Designing a minibinder for MazG

The target is MazG nucleotide pyrophosphohydrolase.

Target sequence: MSRVSEFNDEYGLELDPERRMLDLESETGELAKELLEASDYGTREVETTPELVAEFGDVYYALLSLAAECGIDPEGSLEASLAKYRERLDASGSAGSS

Starting binder: MEELKEMMKHFDYEKVVQFVSDNREDLFNIMFGGEPNLDVSKMSYEERRIFLFVQAVMGELVKQHPDELLEIYRNNDLEKFIKMLLEFLKSLQ

In silico complex, binder last:
């Protein structure tokens, strides 16, 4: 059981996958807000602020919580994605998704 | 709400609305975990700023209307999602 899964069990924070997906979008929205503020709406390079770091942690928690609810192995899923990106780079010279 | 109204002052309302109208399906996919066809590398600087702001607004919609968004997801109701987003944007003026 992952640290996030144990945390959610301990505090009664279980949610179905659809609500976890919406929670992830909410936290991603907050991250977008912090990026706009950290870059003064794009007038300068992004500064790493405490608020940006905190919101990254919230996004990460939300993503791992979704993975736990779906029975997804986050590390295995990441490795599969990196293999896919490497294959595209070797074939075309870009890491873009198709 | 008050923070997003202040943020809205950094954007041209009509351009934000146009961005939403031009990218309806992609924004729906972003909200509900799909893969959008948007290519950020092809966006202008202004479009990238607008895109980040629209994502912030969509996150706020989840905070304010989670049950309605879940219903929209379950019904795959693109039109209702876009209407909700545009009405919320209008309220930020």
């Amino acid at each position: 059981m992952s640290r996030v899964s144990e945390f959610n069990d301990e505090y009664g924070l279980e949610l179905d996958p659809e609500r976890r997906m919406l929670d992830l979008e909410s936290e991603t929205g907050e991250l977008a807000k912090e990026l706009l503020e950290a870059s003064d709406y794009g007038t300068r390079e992004v500064e790493t602020t405490p608020e940006l770091v905190a919101e990254f942690g919230d996004v990460y928690y939300a993503l791992l919580s979704l993975a736990a609810e779906c029975g997804i192995d986050p590390e295995g899923s990441l490795e599969a994605s990196l293999a896919k990106y490497r294959e595209r780079l070797d074939a075309s010279g870009s890491a873009g998704s198709s | 709400m008050e923070e997003l109204k202040e943020m809205m002052k950094h954007f041209d309302y009509e351009k934000v609305v146009q961005f939403v109208s031009d990218n309806r399906e992609d924004l729906f996919n972003i909200m509900f975990g799909g893969e959008p066809n948007l290519d950020v590398s092809k966006m202008s600087y202004e479009e990238r700023r607008i895109f980040l702001f629209v994502q912030a607004v969509m996150g706020e919609l989840v905070k304010q209307h989670p049950d309605e968004l879940l219903e929209i997801y379950r019904n795959n109701d693109l039109e209702k999602f876009i209407k909700m987003l545009l009405e919320f944007l209008k309220s930020l003026q």

All structures here are models, and every effect on binding is computed from them, not measured.

1. Q: Y73, on the binder's third helix, rests against target E18. What does Y73W do? A: Computed binding holds about level, and the starting design remains the incumbent. Tryptophan keeps E18 and also reaches target M21 and L22, but covering more surface here brings no evident gain.

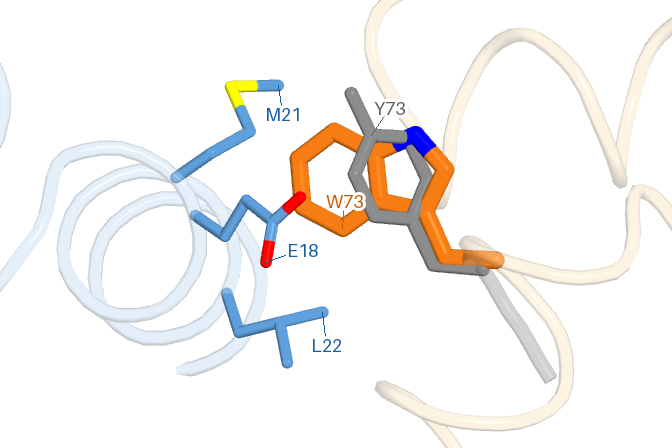
Y73W beside target E18, M21 and L22, with the old side chain in gray, the new one in orange and target residues in blue. Here and below, any dashes link polar atoms that lie close in one sampled model; the discussion ignores those that don't recur across predictions.

2. Q: M7, on the binder's first helix, lies against target K33, L36 and Y41. How does M7N fare? A: Computed binding goes down sharply, and the substitution is dropped. The binder can no longer be placed reliably on the target. Short, polar asparagine probably cannot replace methionine's flexible, nonpolar reach across this patch.

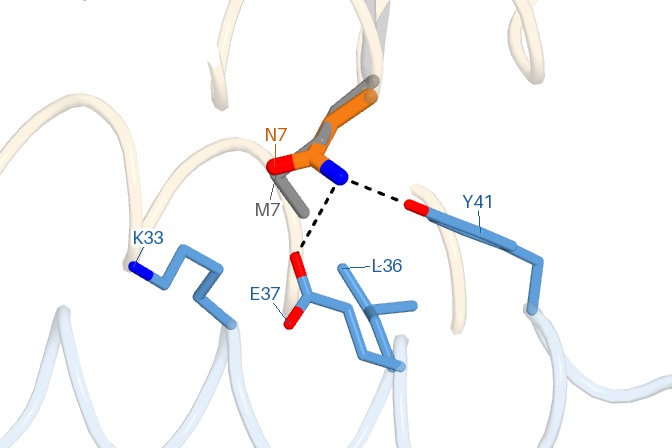
M7N with target K33, L36, E37 and Y41.

3. Q: What happens when binder Y73, which touches target E18, is changed by Y73Q? A: Computed binding goes up, making this the incumbent. Glutamine still touches E18. Elsewhere, binder D67 loses its salt bridge to target R19, and binder K63 nears the like-charged target K33. Neither shift explains the gain, though a slimmer polar side chain may suit the charged E18 better than an aromatic ring does.

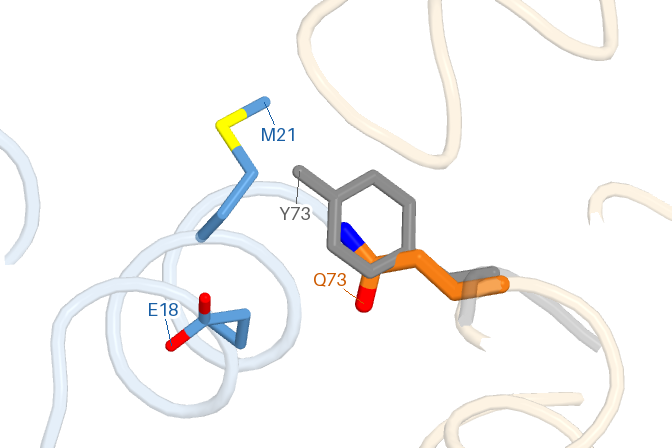
Y73Q near target E18 and M21.

4. Q: A56, on the binder's third helix, sits against target K33. What comes of A56V? A: There is no real change in computed binding, so the incumbent stands. Valine adds contact with target A32, while binder M7 and F53 lose touch with target L36. The gains and losses may cancel.

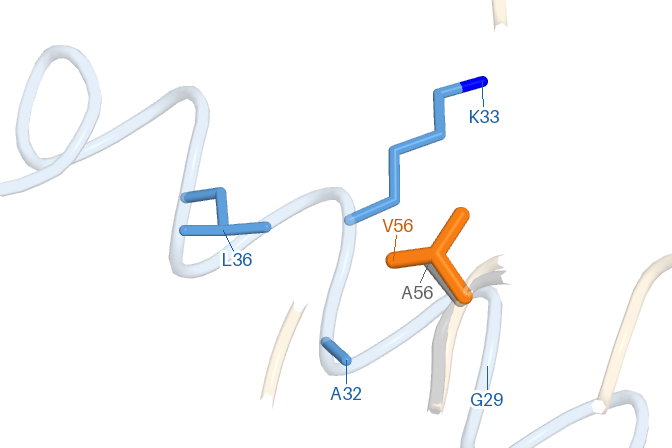
A56V among target G29, A32, K33 and L36.

5. Q: Binder M7 touches target K33, L36 and Y41, and binder A56 touches K33. On the third helix, G59 grazes target E25, S26 and G29, and L69 grazes target L22. What follows from M7I/A56S/G59H/L69S? A: Computed binding goes far down, and the set is discarded. The model finds no dependable arrangement of the complex. Histidine may crowd the space that glycine left open, but no single substitution can be blamed.

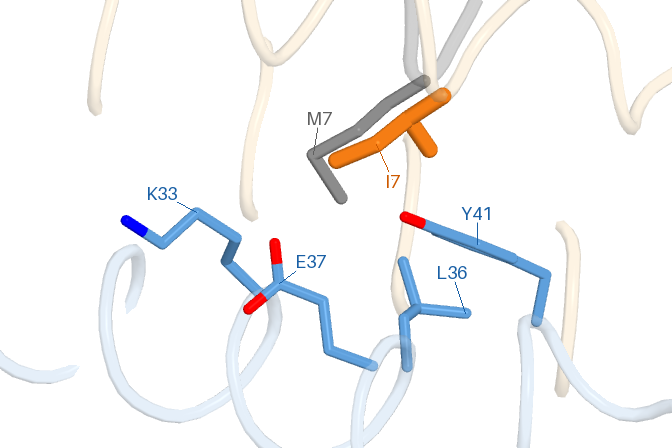
M7I with target K33, L36, E37 and Y41.

6. Q: Binder L69 only brushes target L22. What is the effect of L69Y alone? A: A large drop in computed binding rules it out, and the binder's placement becomes uncertain. So light a contact does not explain the loss. Leucine's particular shape may help hold the binder's own helices together beside the interface.

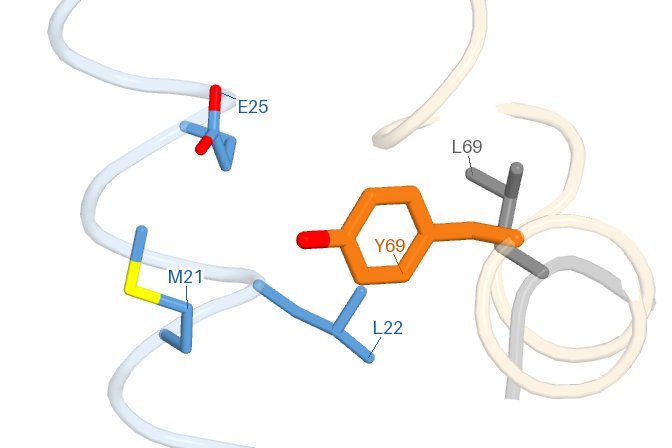
L69Y near target M21, L22 and E25.

7. Q: L70, on the binder's third helix, lies against target R19 and L22. How does L70F compare? A: Computed binding goes down, and leucine stays. Phenylalanine touches target E18 and R19 but gives up L22, and the return of binder D67's salt bridge to R19 does not compensate. Leucine's fit against the nonpolar L22 appears to be worth more.

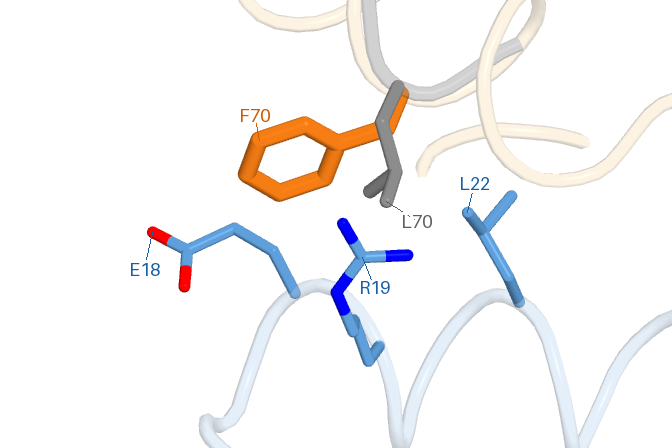
L70F beside target E18, R19 and L22.

8. Q: Binder A56 contacts target K33. Where does A56E lead? A: Computed binding goes down steeply, leaving the incumbent in place. Glutamate touches target G29 and K33 and makes a hydrogen bond to the backbone of target E30, but it also sits near E30's negative charge. Binder M7 and F53 lose target L36. Repulsion and crowding probably outweigh the new bond.

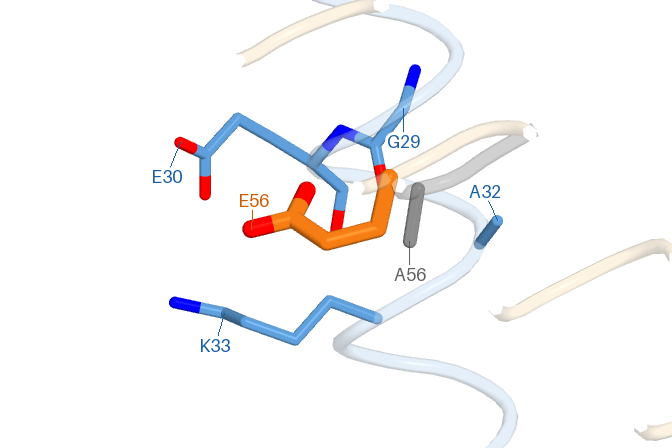
A56E among target G29, E30, A32 and K33.

9. Q: On the binder's third helix, R49 leans on target Y41 and hydrogen-bonds to its backbone. Q55 skims target T28, G29 and A32, A56 meets target K33, and L70 meets target R19 and L22. What does R49L/Q55R/A56M/L70I do? A: The set is rejected, as computed binding goes well down. L49 touches target L36, Y41 and G42 but cannot make arginine's hydrogen bond. R55 forms a salt bridge with target E25 and a hydrogen bond with T28, M56 adds G29, and I70 keeps only L22. The lost bond or the extra bulk at 56 could be responsible, but neither is isolated.

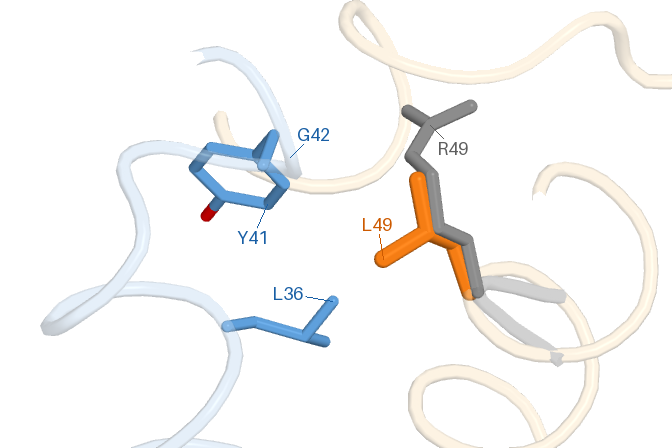
R49L with target L36, Y41 and G42.

10. Q: H10, on the binder's first helix, touches Y41 in a target loop. How does H10V turn out? A: Computed binding goes down, so histidine is kept. Valine still reaches Y41, while binder F53 loses target L36 and binder D67 regains its salt bridge to target R19. A flat ring may lie against tyrosine better than a short branched chain can.

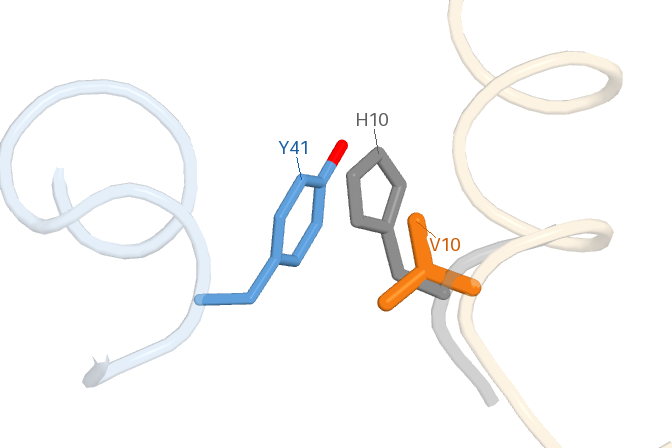
H10V next to target Y41.

11. Q: L4, on the binder's first helix, touches target K33. On the third, Y45 contacts target G42 and hydrogen-bonds to its backbone, L52 lies against target A32, L35 and L36, and L69 grazes target L22. What results from L4E/Y45W/L52K/L69K? A: Computed binding goes down heavily, and nothing is carried forward. No trustworthy model of the complex emerges. Putting charges in place of leucines may disrupt both the interface and the binder's fold, though the individual effects are unknown.

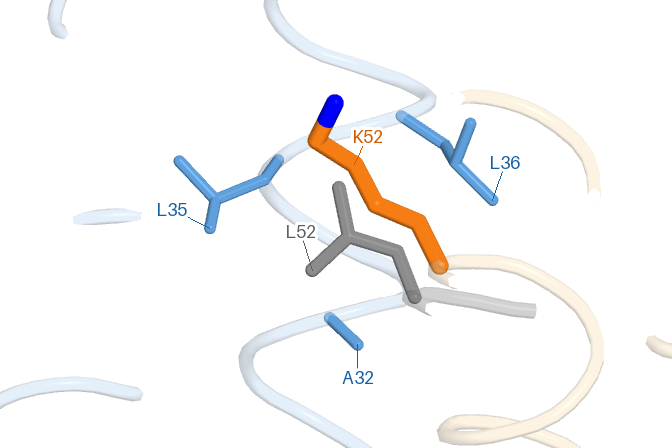
L52K beside target A32, L35 and L36.

12. Q: F32, on the binder's second helix, touches target L22. Binder Y45 bonds to target G42, binder L70 meets target R19 and L22, and binder Q73 meets target E18. What about F32V/Y45N/L70A/Q73I? A: Computed binding goes down, and the incumbent is retained. V32 and N45 make no lasting contact, A70 only skims E18, R19 and L22, and I73 touches L22 instead of E18. Thinner nonpolar cover around L22 is one plausible cause.

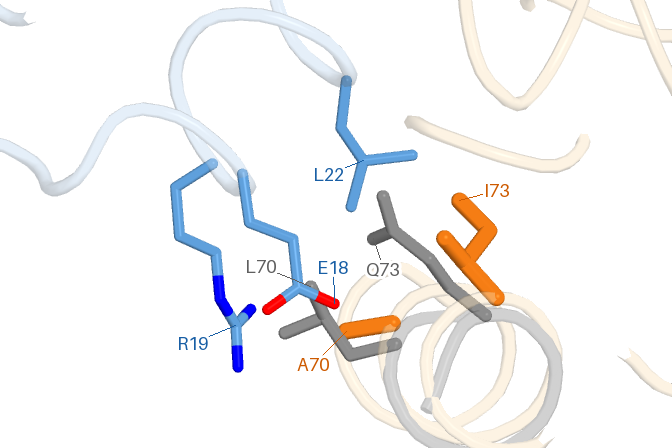
L70A and Q73I near target E18, R19 and L22.

13. Q: I30, on the binder's second helix, brushes target M21 and E25. On the third, A56 touches target K33, P66 grazes target L22, and L70 meets target R19 and L22. How does I30K/A56Q/P66L/L70E perform? A: It is set aside after a large fall in computed binding. K30 gains a salt bridge to E25, Q56 adds target G29 and L66 meets R19, but E70 keeps only faint contact with R19 and L22. The weakened contact at 70 and the longer chain at 56 are both suspects.

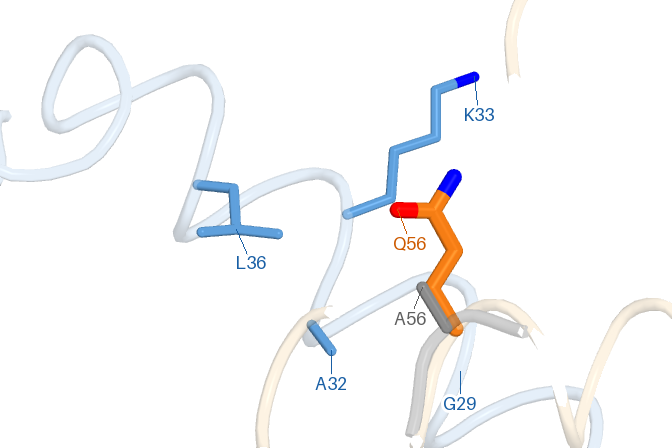
A56Q among target G29, A32, K33 and L36.

14. Q: Binder Y45 bonds to target G42, and binder L52 lies against target A32, L35 and L36. Binder Q55 skims target T28, G29 and A32, and binder A56 touches target K33. What comes of Y45P/L52N/Q55H/A56V? A: Computed binding goes up, and the whole set enters the incumbent. P45 makes no regular contact, N52 keeps A32 and L36, and V56 touches A32 and K33. H55 rests on T28 and hydrogen-bonds to target E25. Binder R49 adds L36 and G42, and binder M58 reaches E25, while binder M7 and F53 lose L36. The histidine bond may help, but the credit belongs to the combination; A56V alone was neutral.

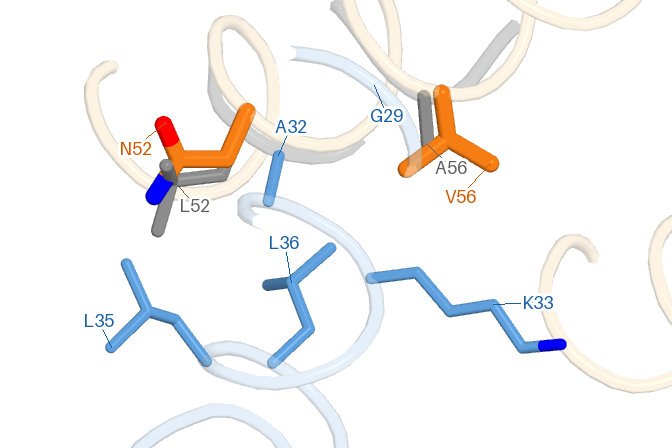
A56V and L52N with target G29, A32, K33, L35 and L36.

15. Q: E3, on the binder's first helix, forms a salt bridge with target K33 and lies near target E37. Binder M7 touches target K33 and Y41, binder F32 touches target L22, and binder V56 touches target A32 and K33. What does E3W/M7Y/F32Y/V56I bring? A: Computed binding goes sharply down, so the incumbent stays. The model cannot settle on a position for the binder. Every new side chain is larger and tryptophan cannot form the salt bridge, so crowding or lost charge pairing may be involved.

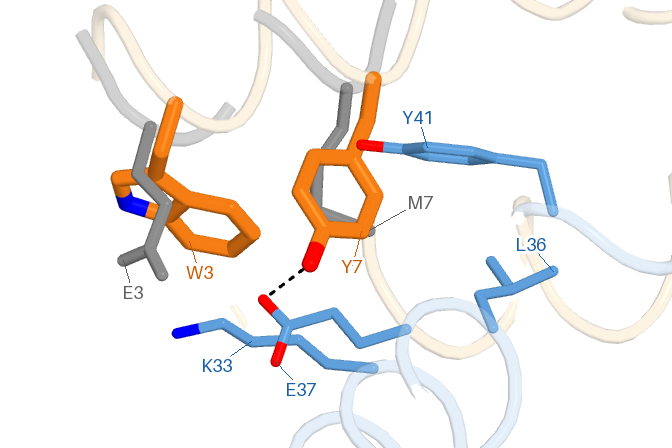
M7Y and E3W near target K33, L36, E37 and Y41.

16. Q: Binder H55 hydrogen-bonds to target E25 and rests on target T28. What happens with H55V? A: Down goes computed binding, by a wide margin, and histidine is retained. Valine touches T28 and target A32 but cannot bond to E25. Binder M31 and L69 also lose target L22, and binder N52 loses A32. This suggests that histidine helps seat the binder, although round 9 shows that reaching E25 does not guarantee a gain.

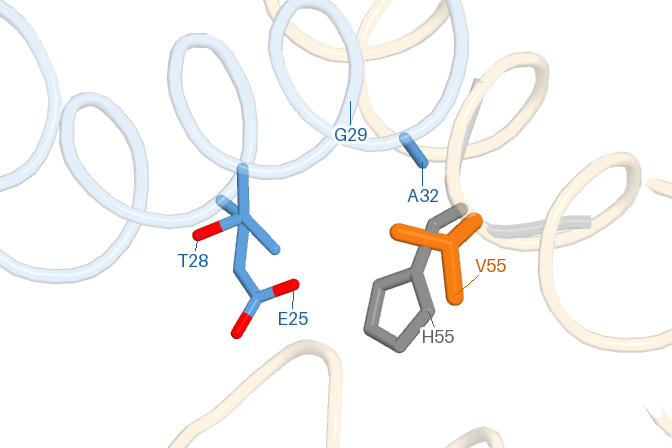
H55V among target E25, T28, G29 and A32.

17. Q: P66, on the binder's third helix, lightly touches target R19 and L22. How does P66E fare? A: Computed binding goes up, and this becomes the incumbent. Glutamate touches the same residues just as lightly, while binder L70 gains contact with R19. No new salt bridge appears. Removing proline may let the helix settle, or the negative charge may suit nearby R19, but the contacts do not decide the matter.

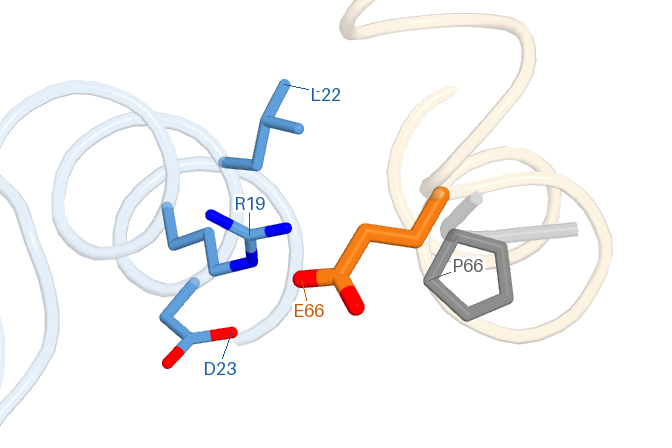
P66E near target R19, L22 and D23.

The best design overall carries Y45P/L52N/Q55H/A56V/P66E/Y73Q. Its computed binding is far above that of the start, and its interface is modeled with confidence.

Final binder: MEELKEMMKHFDYEKVVQFVSDNREDLFNIMFGGEPNLDVSKMSPEERRIFNFVHVVMGELVKQHEDELLEIQRNNDLEKFIKMLLEFLKSLQ

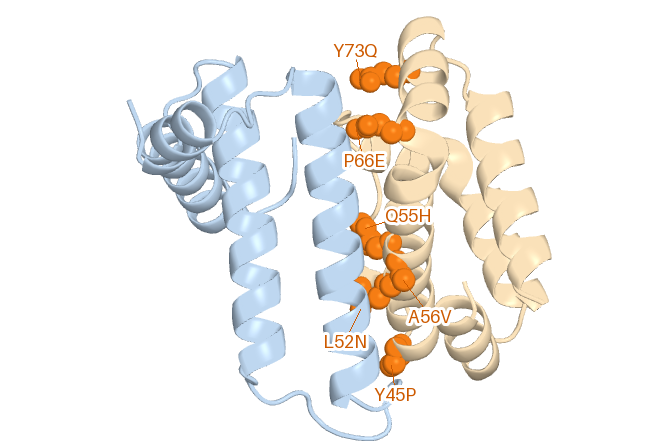
The final complex, with the target in pale blue, the binder in pale orange and side chains that differ from the start as orange spheres.

What does this target want from a binder? Around target L22, the predictions favor nonpolar cover, supplied by binder M31, F32, V62, L69 and L70. Leucine is preferred over the aromatic residues tried at 69 and 70. Beside target E18 and R19, they favor polar side chains, with glutamine at binder position 73 and glutamate at 66.

Along the middle of the target helix, they favor histidine at binder position 55, bonding to target E25, and a small residue such as alanine or valine at 56. Binder E3 and K63 pair with the opposite charges of target K33 and E30, though neither was tested alone.

Around target L36 and Y41, the favored design keeps a flexible nonpolar M7, the rings of H10 and F11, and R49 with its hydrogen bond to the target backbone. In the combination tried, the binder can do without tyrosine at 45 and accepts asparagine at 52.

The predictions argue against asparagine at binder position 7, valine at 10 or 55, and glutamate at 56, close to target E30. Other long side chains at 56 appear only in losing combinations and deserve caution. Extra contacts or a new salt bridge do not by themselves mean stronger predicted binding.